Target, the ferritin-like metal-binding protein YciE from Chryseolinea: MKYNINSLEEALVVELGTLYQAEAKLKEGLSKMTAIIHSARLRDILKRYLESCDPKRTKIDRVFSYLNREPRSCHTHVVDELINELYNRVQYAHDPAVLDHVFVGELLRISQYKASAYEASLNYVETLGLETPAALLETIVHWEKNNERELLELFFHEWTEERVLL

Starting binder, a nanobody: QVQLVESGGGSAQPGGSLRLSCAVSGSTSNLLRVGWFRQAPGKQRELVARILVPVDNANYADSVKGRFTISRDNGWNTVYLQSNSLKPEDSAVYYCNVETFNRAANRIDSYWGQGTQVTVSS

Co-folded model of the target and the binder:
């Protein structure tokens, strides 16, 4: 899809339309990966993260409703490539603990991309003075930041203490 | 625990086609990767094509992209390699490979078939 971005409302619509599709693609693309993850905590984090995808889409729908707009089909080049990179790196991981670490590293990149995109959307609605859309997007940003924190705690605290044993 | 039986190898003319099959049996829960490797005389075994099973995502060596297609049946009981536009450089022994994730043992187990010869006349 091609866009003209000549206003913050158009920028918001494009960003949220992209995120709307990205949430669906992420849920579909990673939903079966728990079968090959060794860490029970990583499986729990991933499960909860993917379960949050539909609530995020529901909040995006409510923002579109406030704008009197519909989500449109948007290309998701960035999230598509991030998911493909996760698949590619997992293909080459030959040890279960290494596979878990690679998975978290790639999932963290996806989480940080989405958090940044939702923060940009929040800036747009705040600049436009749209208080109810801002509250909805603040909730989504909070959820993304919590997921990032959980991944960082796993990656840099719990597994760092165990890495000598690998 | 996983048994692999390859078939479909043989001789072909340049530009010809062969379809390799790998029958997969035994303890096939938790399949991680399934694929094909090949080894020509005097060379190291190299990846040809592989599927990341949970997401059904195929990966190919650059030398075979656009010519070879990896596929499988719905139950993952058979893995196929459709080898088109064959070249003399494709001549090798082709091996089926299956990897499983053994979560209880924290181990990725790897299984290999006996190999099937593919010979493309020069």
């Amino acid at each position: 899809m091609k866009y003209n971005i000549n206003s913050l409302e158009e920028a918001l619509v494009v960003e949220l339309g992209t995120l709307y599709q990205a949430e669906a693609k992420l849920k579909e693309g990673l939903s079966k990966m728990t079968a090959i993850i060794h860490s029970a905590r990583l499986r729990d984090i991933l499960k909860r993260y993917l379960e949050s995808c539909d609530p995020k889409r529901t909040k995006i729908d409510r923002v579109f409703s406030y704008l009197n707009r519909e989500p449109r089909s948007c290309h998701t080049h960035v999230v598509d490539e991030l998911i493909n990179e996760l698949y590619n790196r997992v293909q080459y991981a030959h040890d279960p603990a290494v596979l878990d670490h690679v998975f978290v590293g790639e999932l963290l990149r996806i989480s940080q991309y989405k958090a940044s995109a939702y923060e940009a959307s929040l800036n747009y609605v705040e600049t436009l003075g749209l208080e109810t859309p801002a509250a909805l997007l603040e909730t989504i940003v909070h959820w993304e930041k919590n997921n990032e924190r959980e991944l960082l705690e796993l990656f840099f605290h719990e597994w760092t203490e165990e890495r000598v044993l690998l | 625990q996983v048994q692999l039986v390859e078939s479909g190898g043989g001789s072909a003319q340049p530009g010809g086609s062969l379809r390799l099959s790998c029958a997969v049996s035994g303890s096939t829960s938790n399949l991680l990767r399934v694929g094909w490797f090949r080894q020509a005389p005097g060379k190291q075994r190299e990846l040809v094509a592989r599927i990341l099973v949970p997401v059904d995502n195929a990966n190919y060596a650059d030398s075979v992209k656009g010519r070879f297609t990896i596929s499988r049946d719905n139950g993952w009981n058979t893995v196929y390699l459709q080898s088109n536009s064959l070249k003399p450089e494709d001549s090798a022994v082709y091996y089926c490979n299956v990897e499983t994730f053994n979560r209880a043992a924290n181990r990725i187990d790897s299984y290999w078939g006996q190999g099937t010869q593919v010979t493309v006349s020069s």

Residues are numbered sequentially along each chain, not by an antibody scheme. The site consists mainly of two stretches of the target, Gly29 to His38 and Asn84 to Leu99, both largely helical with short loop segments. The nanobody's CDR1 hydrogen-bonds to the backbone around target Gln91, CDR2 lies against target Tyr87 and its neighbours, and CDR3 covers target His38 and Pro96. All structures and binding effects here are predicted by computation, not measured in a laboratory.

Each trial modifies the baseline, meaning the best design so far.

## Trial 1: N57G

What happens when N57G removes a CDR2 side chain? Predicted affinity is far lower. Binder Asn57 rests against target Tyr87, whereas the glycine variant has no reliable modelled placement. Losing that contact and loosening the loop may both contribute.

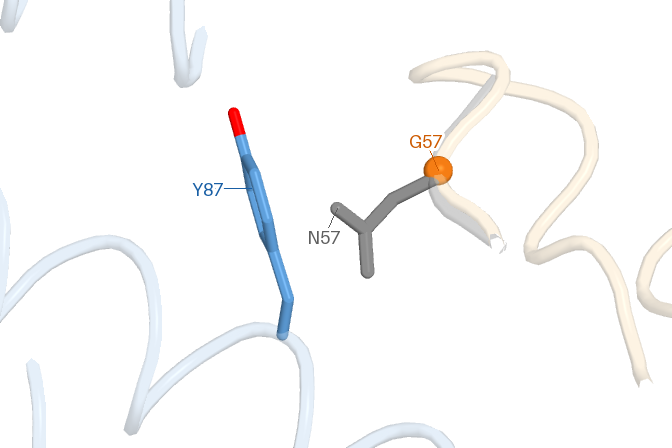
N57G beside target Tyr87, with the old side chain in gray, the new residue in orange and the target's residues in blue. These views use one predicted model apiece and draw its polar contacts as dashes; the description keeps to bonds found in a majority of the models.

## Trial 2: L52Y

How does L52Y, also in CDR2, fare? It brings a large predicted loss. Binder Leu52 nestles against target Tyr87, Val90 and Gln91. With tyrosine the binding geometry becomes uncertain, perhaps because a long ring with a polar tip fits this space poorly.

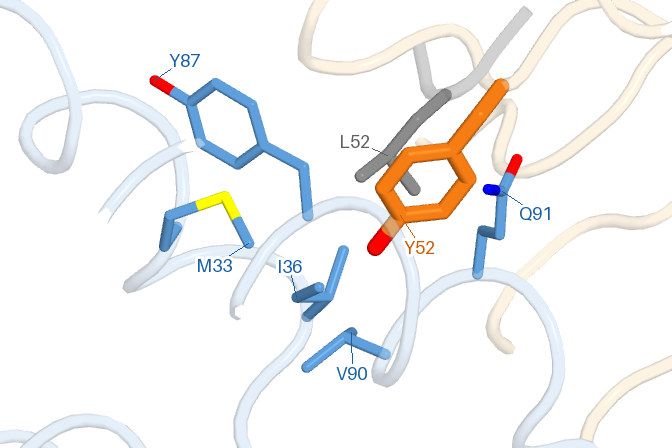
L52Y among target Met33, Ile36, Tyr87, Val90 and Gln91.

## Trial 3: L32I+R50S

What does L32I+R50S do? Predicted affinity is about unchanged, so the baseline stays. Binder Ile32 keeps leucine's contact with target Ile36 but not with Leu99. Binder Ser50 still hydrogen-bonds to target Gln91, though without arginine's bond to its backbone. Elsewhere, some CDR3 contacts go, while binder Arg33 gains a hydrogen bond to target His94, which may compensate.

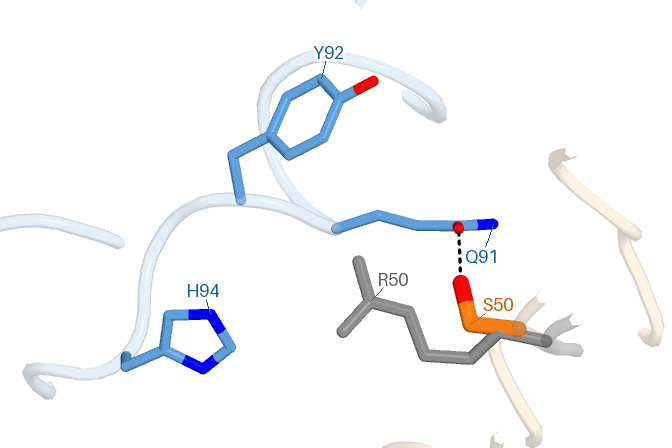
R50S near target Gln91, Tyr92 and His94.

## Trial 4: R50I+E99H

And R50I+E99H? This variant is expected to be a weaker binder. Binder Ile50 only grazes target Gln91, and its nonpolar side chain cannot replace arginine's hydrogen bonds. Binder residue 99 hardly meets target His94 before or after. Position 50 is therefore the likelier cause, though neither substitution is tested alone.

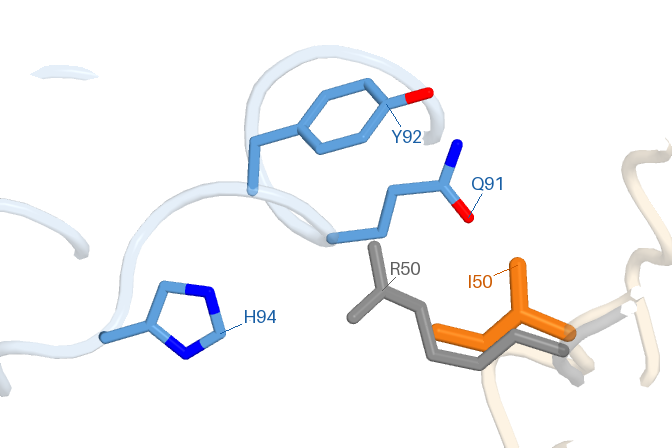
R50I near target Gln91, Tyr92 and His94.

## Trial 5: L52D+F101Y

What comes of L52D+F101Y? The predicted loss is large, and no dependable complex emerges. Aspartate puts a charge where binder Leu52 meets target Tyr87 and Val90. Tyrosine adds a hydroxyl where binder Phe101 lies against target Ile36, Ile37, His38 and Pro96. Burying polar groups is costly, so either could be responsible.

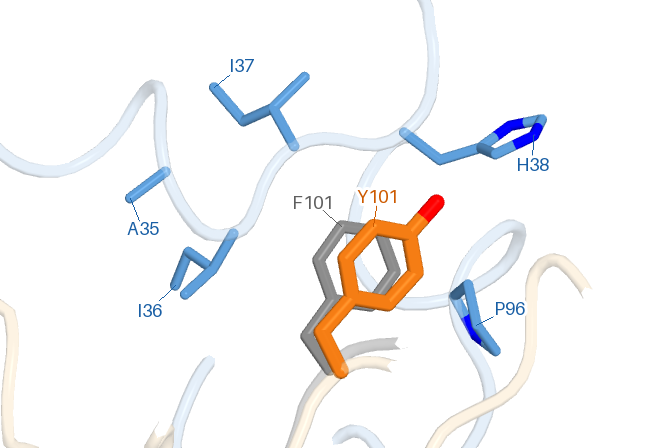
F101Y, laid onto the earlier design's pose, with target Ile36, Ile37, His38 and Pro96.

## Trial 6: N106T

How does N106T in CDR3 affect binding? Predicted affinity is higher, and this becomes the baseline. Binder Thr106 touches target His38 and Pro96 just as asparagine does, so the contacts do not explain the gain. Threonine's methyl group may simply suit those rings better than an amide.

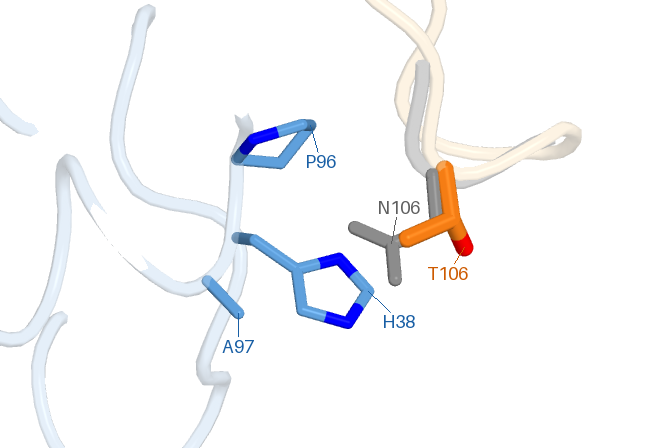
N106T beside target His38, Pro96 and Ala97.

## Trial 7: P54Y+N59Y

What if P54Y+N59Y adds two tyrosines to CDR2? The result is expected to be a much weaker binder. In the baseline, binder Pro54 contacts target Lys32 and Ile36, and binder Asn59 hydrogen-bonds to target Tyr92. The variant cannot be placed with confidence. Crowding, loss of proline's rigidity and loss of the hydrogen bond are all plausible causes.

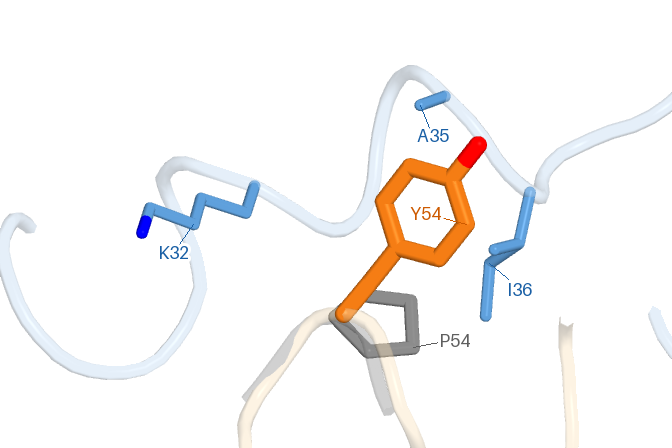
P54Y with target Lys32, Ala35 and Ile36.

## Trial 8: R50K+V55F

Where does R50K+V55F lead? To a large predicted loss, with the binding arrangement unresolved. Lysine keeps the charge of binder Arg50 but lacks its forked hydrogen-bonding group for target Gln91. Phenylalanine may be too bulky where binder Val55 meets target Met33 and Tyr87. The two effects cannot be separated.

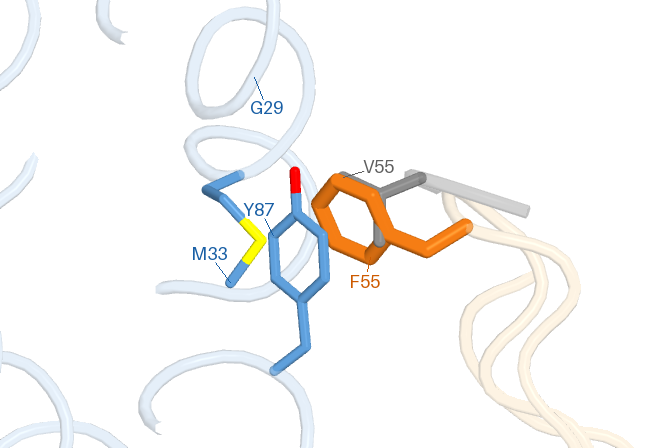
V55F with target Gly29, Met33 and Tyr87.

## Trial 9: N57F

What is the effect of N57F? It gives a predicted gain and joins Thr106 in the baseline. Binder Phe57 keeps the contact with target Tyr87 and a backbone hydrogen bond to Gln91, and also reaches target Asn84 and Asn88. The ring probably helps by covering more of the helix, although the hydrogen bonds of binder Arg50 and Asn59 also rearrange.

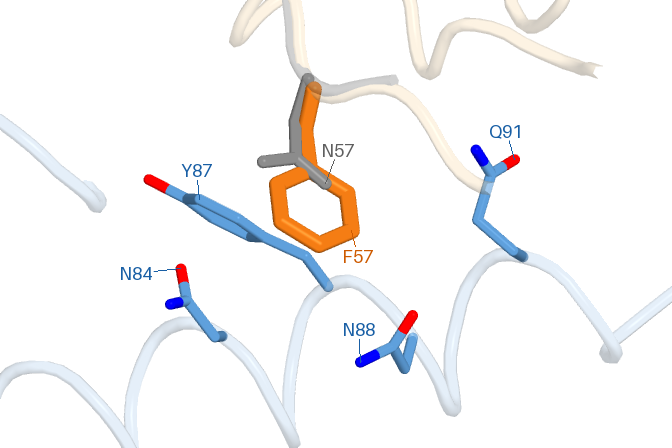
N57F along target Asn84, Tyr87, Asn88 and Gln91.

## Trial 10: F57W+I108Y

How does F57W+I108Y compare? It is expected to be a stronger binder, and both substitutions carry forward. Binder Trp57 lies against target Tyr87, Asn88 and Gln91, giving up Asn84 and the backbone hydrogen bond. Binder Tyr108 keeps isoleucine's contacts with target His94, Asp95 and Pro96 and extends to Leu99. This trial alone cannot say which ring matters.

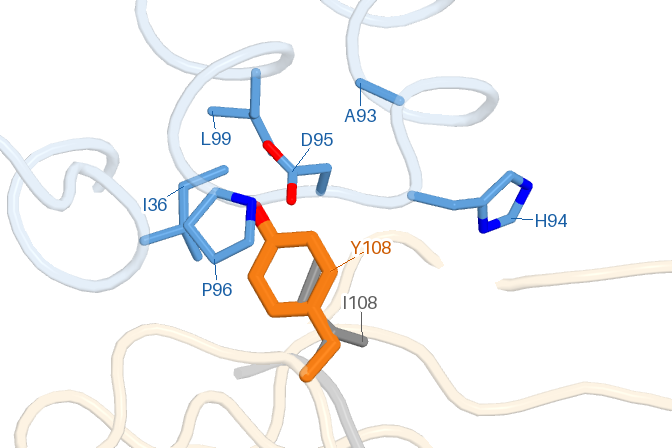
I108Y with target His94, Asp95, Pro96 and Leu99.

## Trial 11: W57F

What happens when W57F restores phenylalanine? Predicted affinity is essentially level, and the baseline keeps Trp57. Binder Phe57 regains target Asn84 and the backbone bond to Gln91, while both rings cover target Tyr87 and Asn88. Since they seem interchangeable, the previous gain probably comes from I108Y.

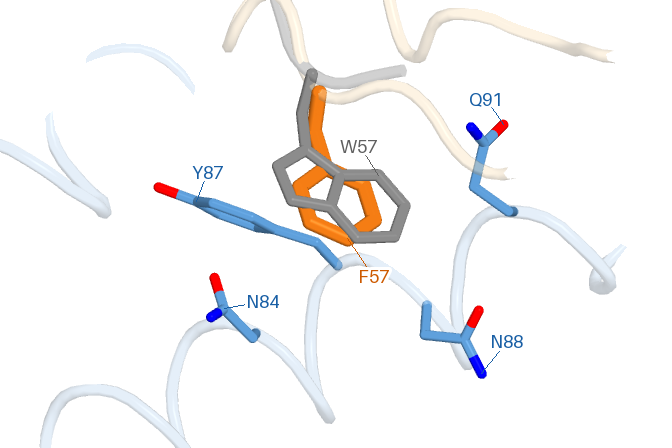
W57F along target Asn84, Tyr87, Asn88 and Gln91.

## Trial 12: R107K

What does R107K in CDR3 do? There is no clear predicted gain or loss, and Arg107 stays. Either side chain only brushes target Pro96, so a swap that preserves the charge has little to disturb.

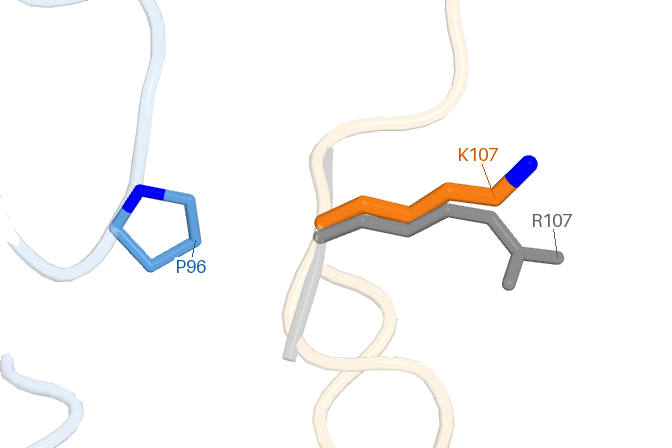
R107K near target Pro96.

## Trial 13: W57T+R107V

How does W57T+R107V turn out? Predicted affinity is much lower. Binder Thr57 retains target Tyr87 but no longer covers Asn88 or Gln91, and binder Asn59 loses its hydrogen bond to target Gln91. Binder Val107, like arginine, only skims target Pro96. The missing ring is the likelier cause, though valine could also affect CDR3.

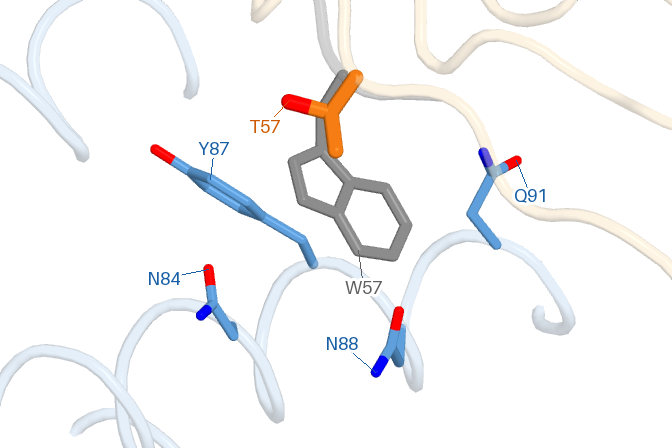
W57T along target Asn84, Tyr87, Asn88 and Gln91.

## Trial 14: L52F

What about L52F? The outcome is a predicted loss. Binder Phe52 reaches target Met33 and Ile36 and keeps Val90 and Gln91, but leaves Tyr87. Binder Arg33 loses hydrogen bonds to target Val90 and His94, and binder Arg50 loses its backbone's bond to target Gln91. The ring seems to gain contacts at its neighbours' expense.

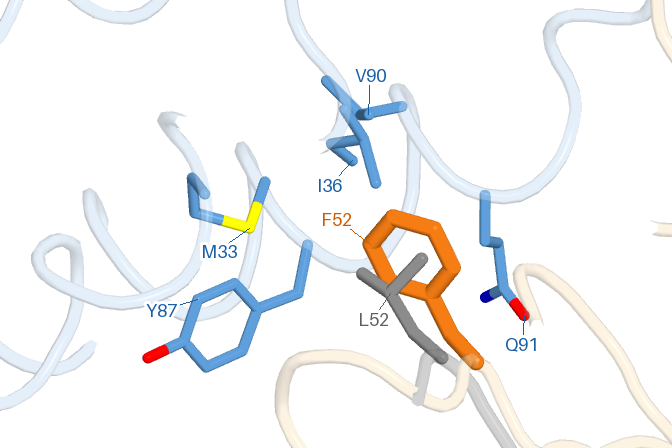
L52F among target Met33, Ile36, Tyr87, Val90 and Gln91.

## Trial 15: R33G+F101M

What follows from R33G+F101M? A large predicted loss, with no trustworthy model of the complex. Glycine removes the binder Arg33 side chain, which hydrogen-bonds to target His94 and the backbone of Val90, Gln91 and Ala93. Flexible methionine replaces the binder's flat ring against target Ile36, His38 and Pro96. Losing arginine's network looks costly, but its share is unknown.

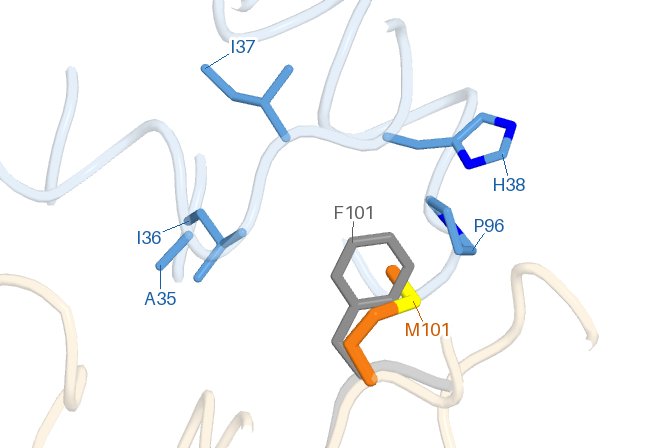
F101M, laid onto the earlier design's pose, with target Ile36, Ile37, His38 and Pro96.

## Trial 16: L52V

How does the design respond to L52V? It is expected to be a weaker binder. Binder Val52 retains target Gln91 but loses Tyr87 and Val90, and the surrounding hydrogen bonds to Gln91 are partly lost or rearranged. Valine is nonpolar like leucine, but apparently too short.

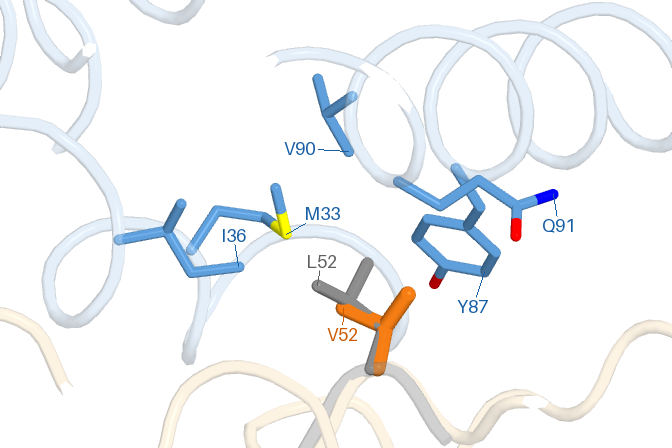
L52V among target Met33, Ile36, Tyr87, Val90 and Gln91.

## Trial 17: Y108T

What does Y108T bring? Predicted affinity is lower. Binder Thr108 hydrogen-bonds to the backbone of target His94 but gives up tyrosine's packing across His94, Asp95, Pro96 and Leu99. Broad coverage appears to be worth more here than the new bond.

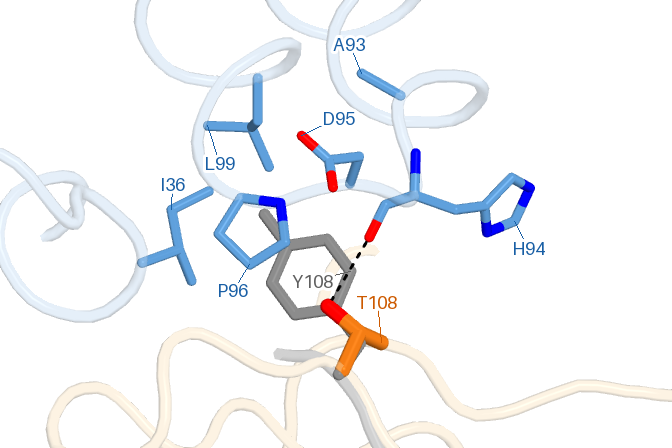
Y108T with target His94, Asp95, Pro96 and Leu99.

## Trial 18: L52E

How does L52E fare? Predicted affinity is far lower, and the variant finds no convincing position on the target. Glutamate brings a charge where binder Leu52 meets target Tyr87, Val90 and Gln91. Stripping water from that charge is probably unfavorable, consistent with the earlier variant containing L52D.

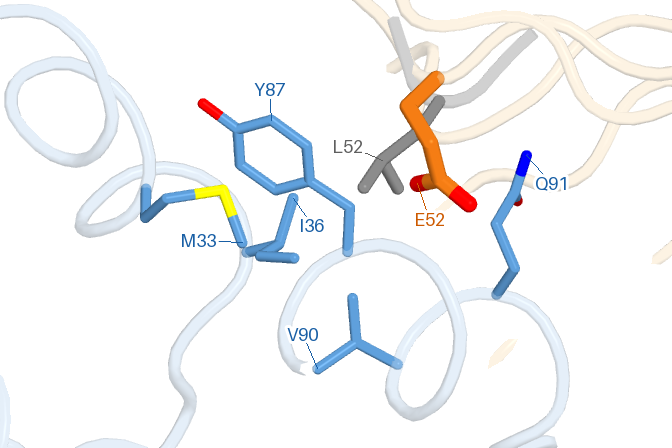
L52E, laid onto the earlier design's pose, with target Met33, Ile36, Tyr87, Val90 and Gln91.

## The best design

The best design carries N57W+N106T+I108Y, and its predicted affinity is far higher than the starting nanobody's, with a confidently modelled interface.

Its sequence: QVQLVESGGGSAQPGGSLRLSCAVSGSTSNLLRVGWFRQAPGKQRELVARILVPVDWANYADSVKGRFTISRDNGWNTVYLQSNSLKPEDSAVYYCNVETFNRAATRYDSYWGQGTQVTVSS

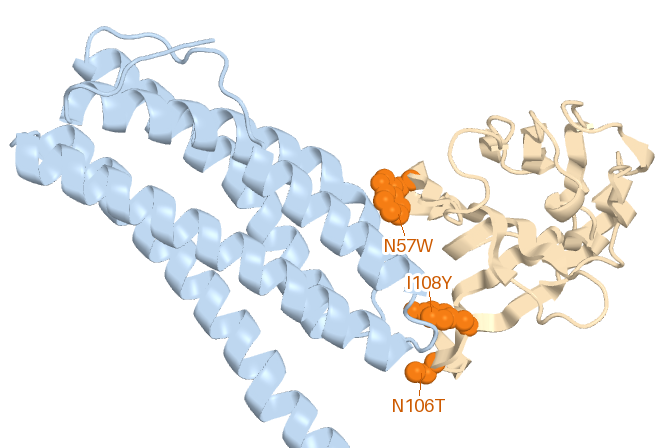
The whole final complex, with the target in pale blue, the binder in pale orange and the side chains changed by N57W+N106T+I108Y as orange spheres.

## What does this target want from a binder?

The predictions favor aromatic side chains at two binder positions: phenylalanine or tryptophan at 57, over target Tyr87 and Asn88, and tyrosine at 108, across target His94, Asp95, Pro96 and Leu99. They also prefer threonine to asparagine at binder position 106. At binder position 52 they favor leucine, with smaller, aromatic and acidic replacements all giving predicted losses.

Binder Arg33 supplies hydrogen bonds to the target backbone, while binder Phe101, Pro54 and Val55 supply nonpolar packing. These look worth keeping, though each is changed only in a pair. Binder positions 50 and 59 appear suited to hydrogen-bonding side chains facing target Gln91 and Tyr92, and binder positions 32 and 107 seem to tolerate conservative swaps. The predictions argue against shrinking binder residues 57 or 108, placing an acidic group at 52, or adding rings to CDR2 at the tested positions other than 57.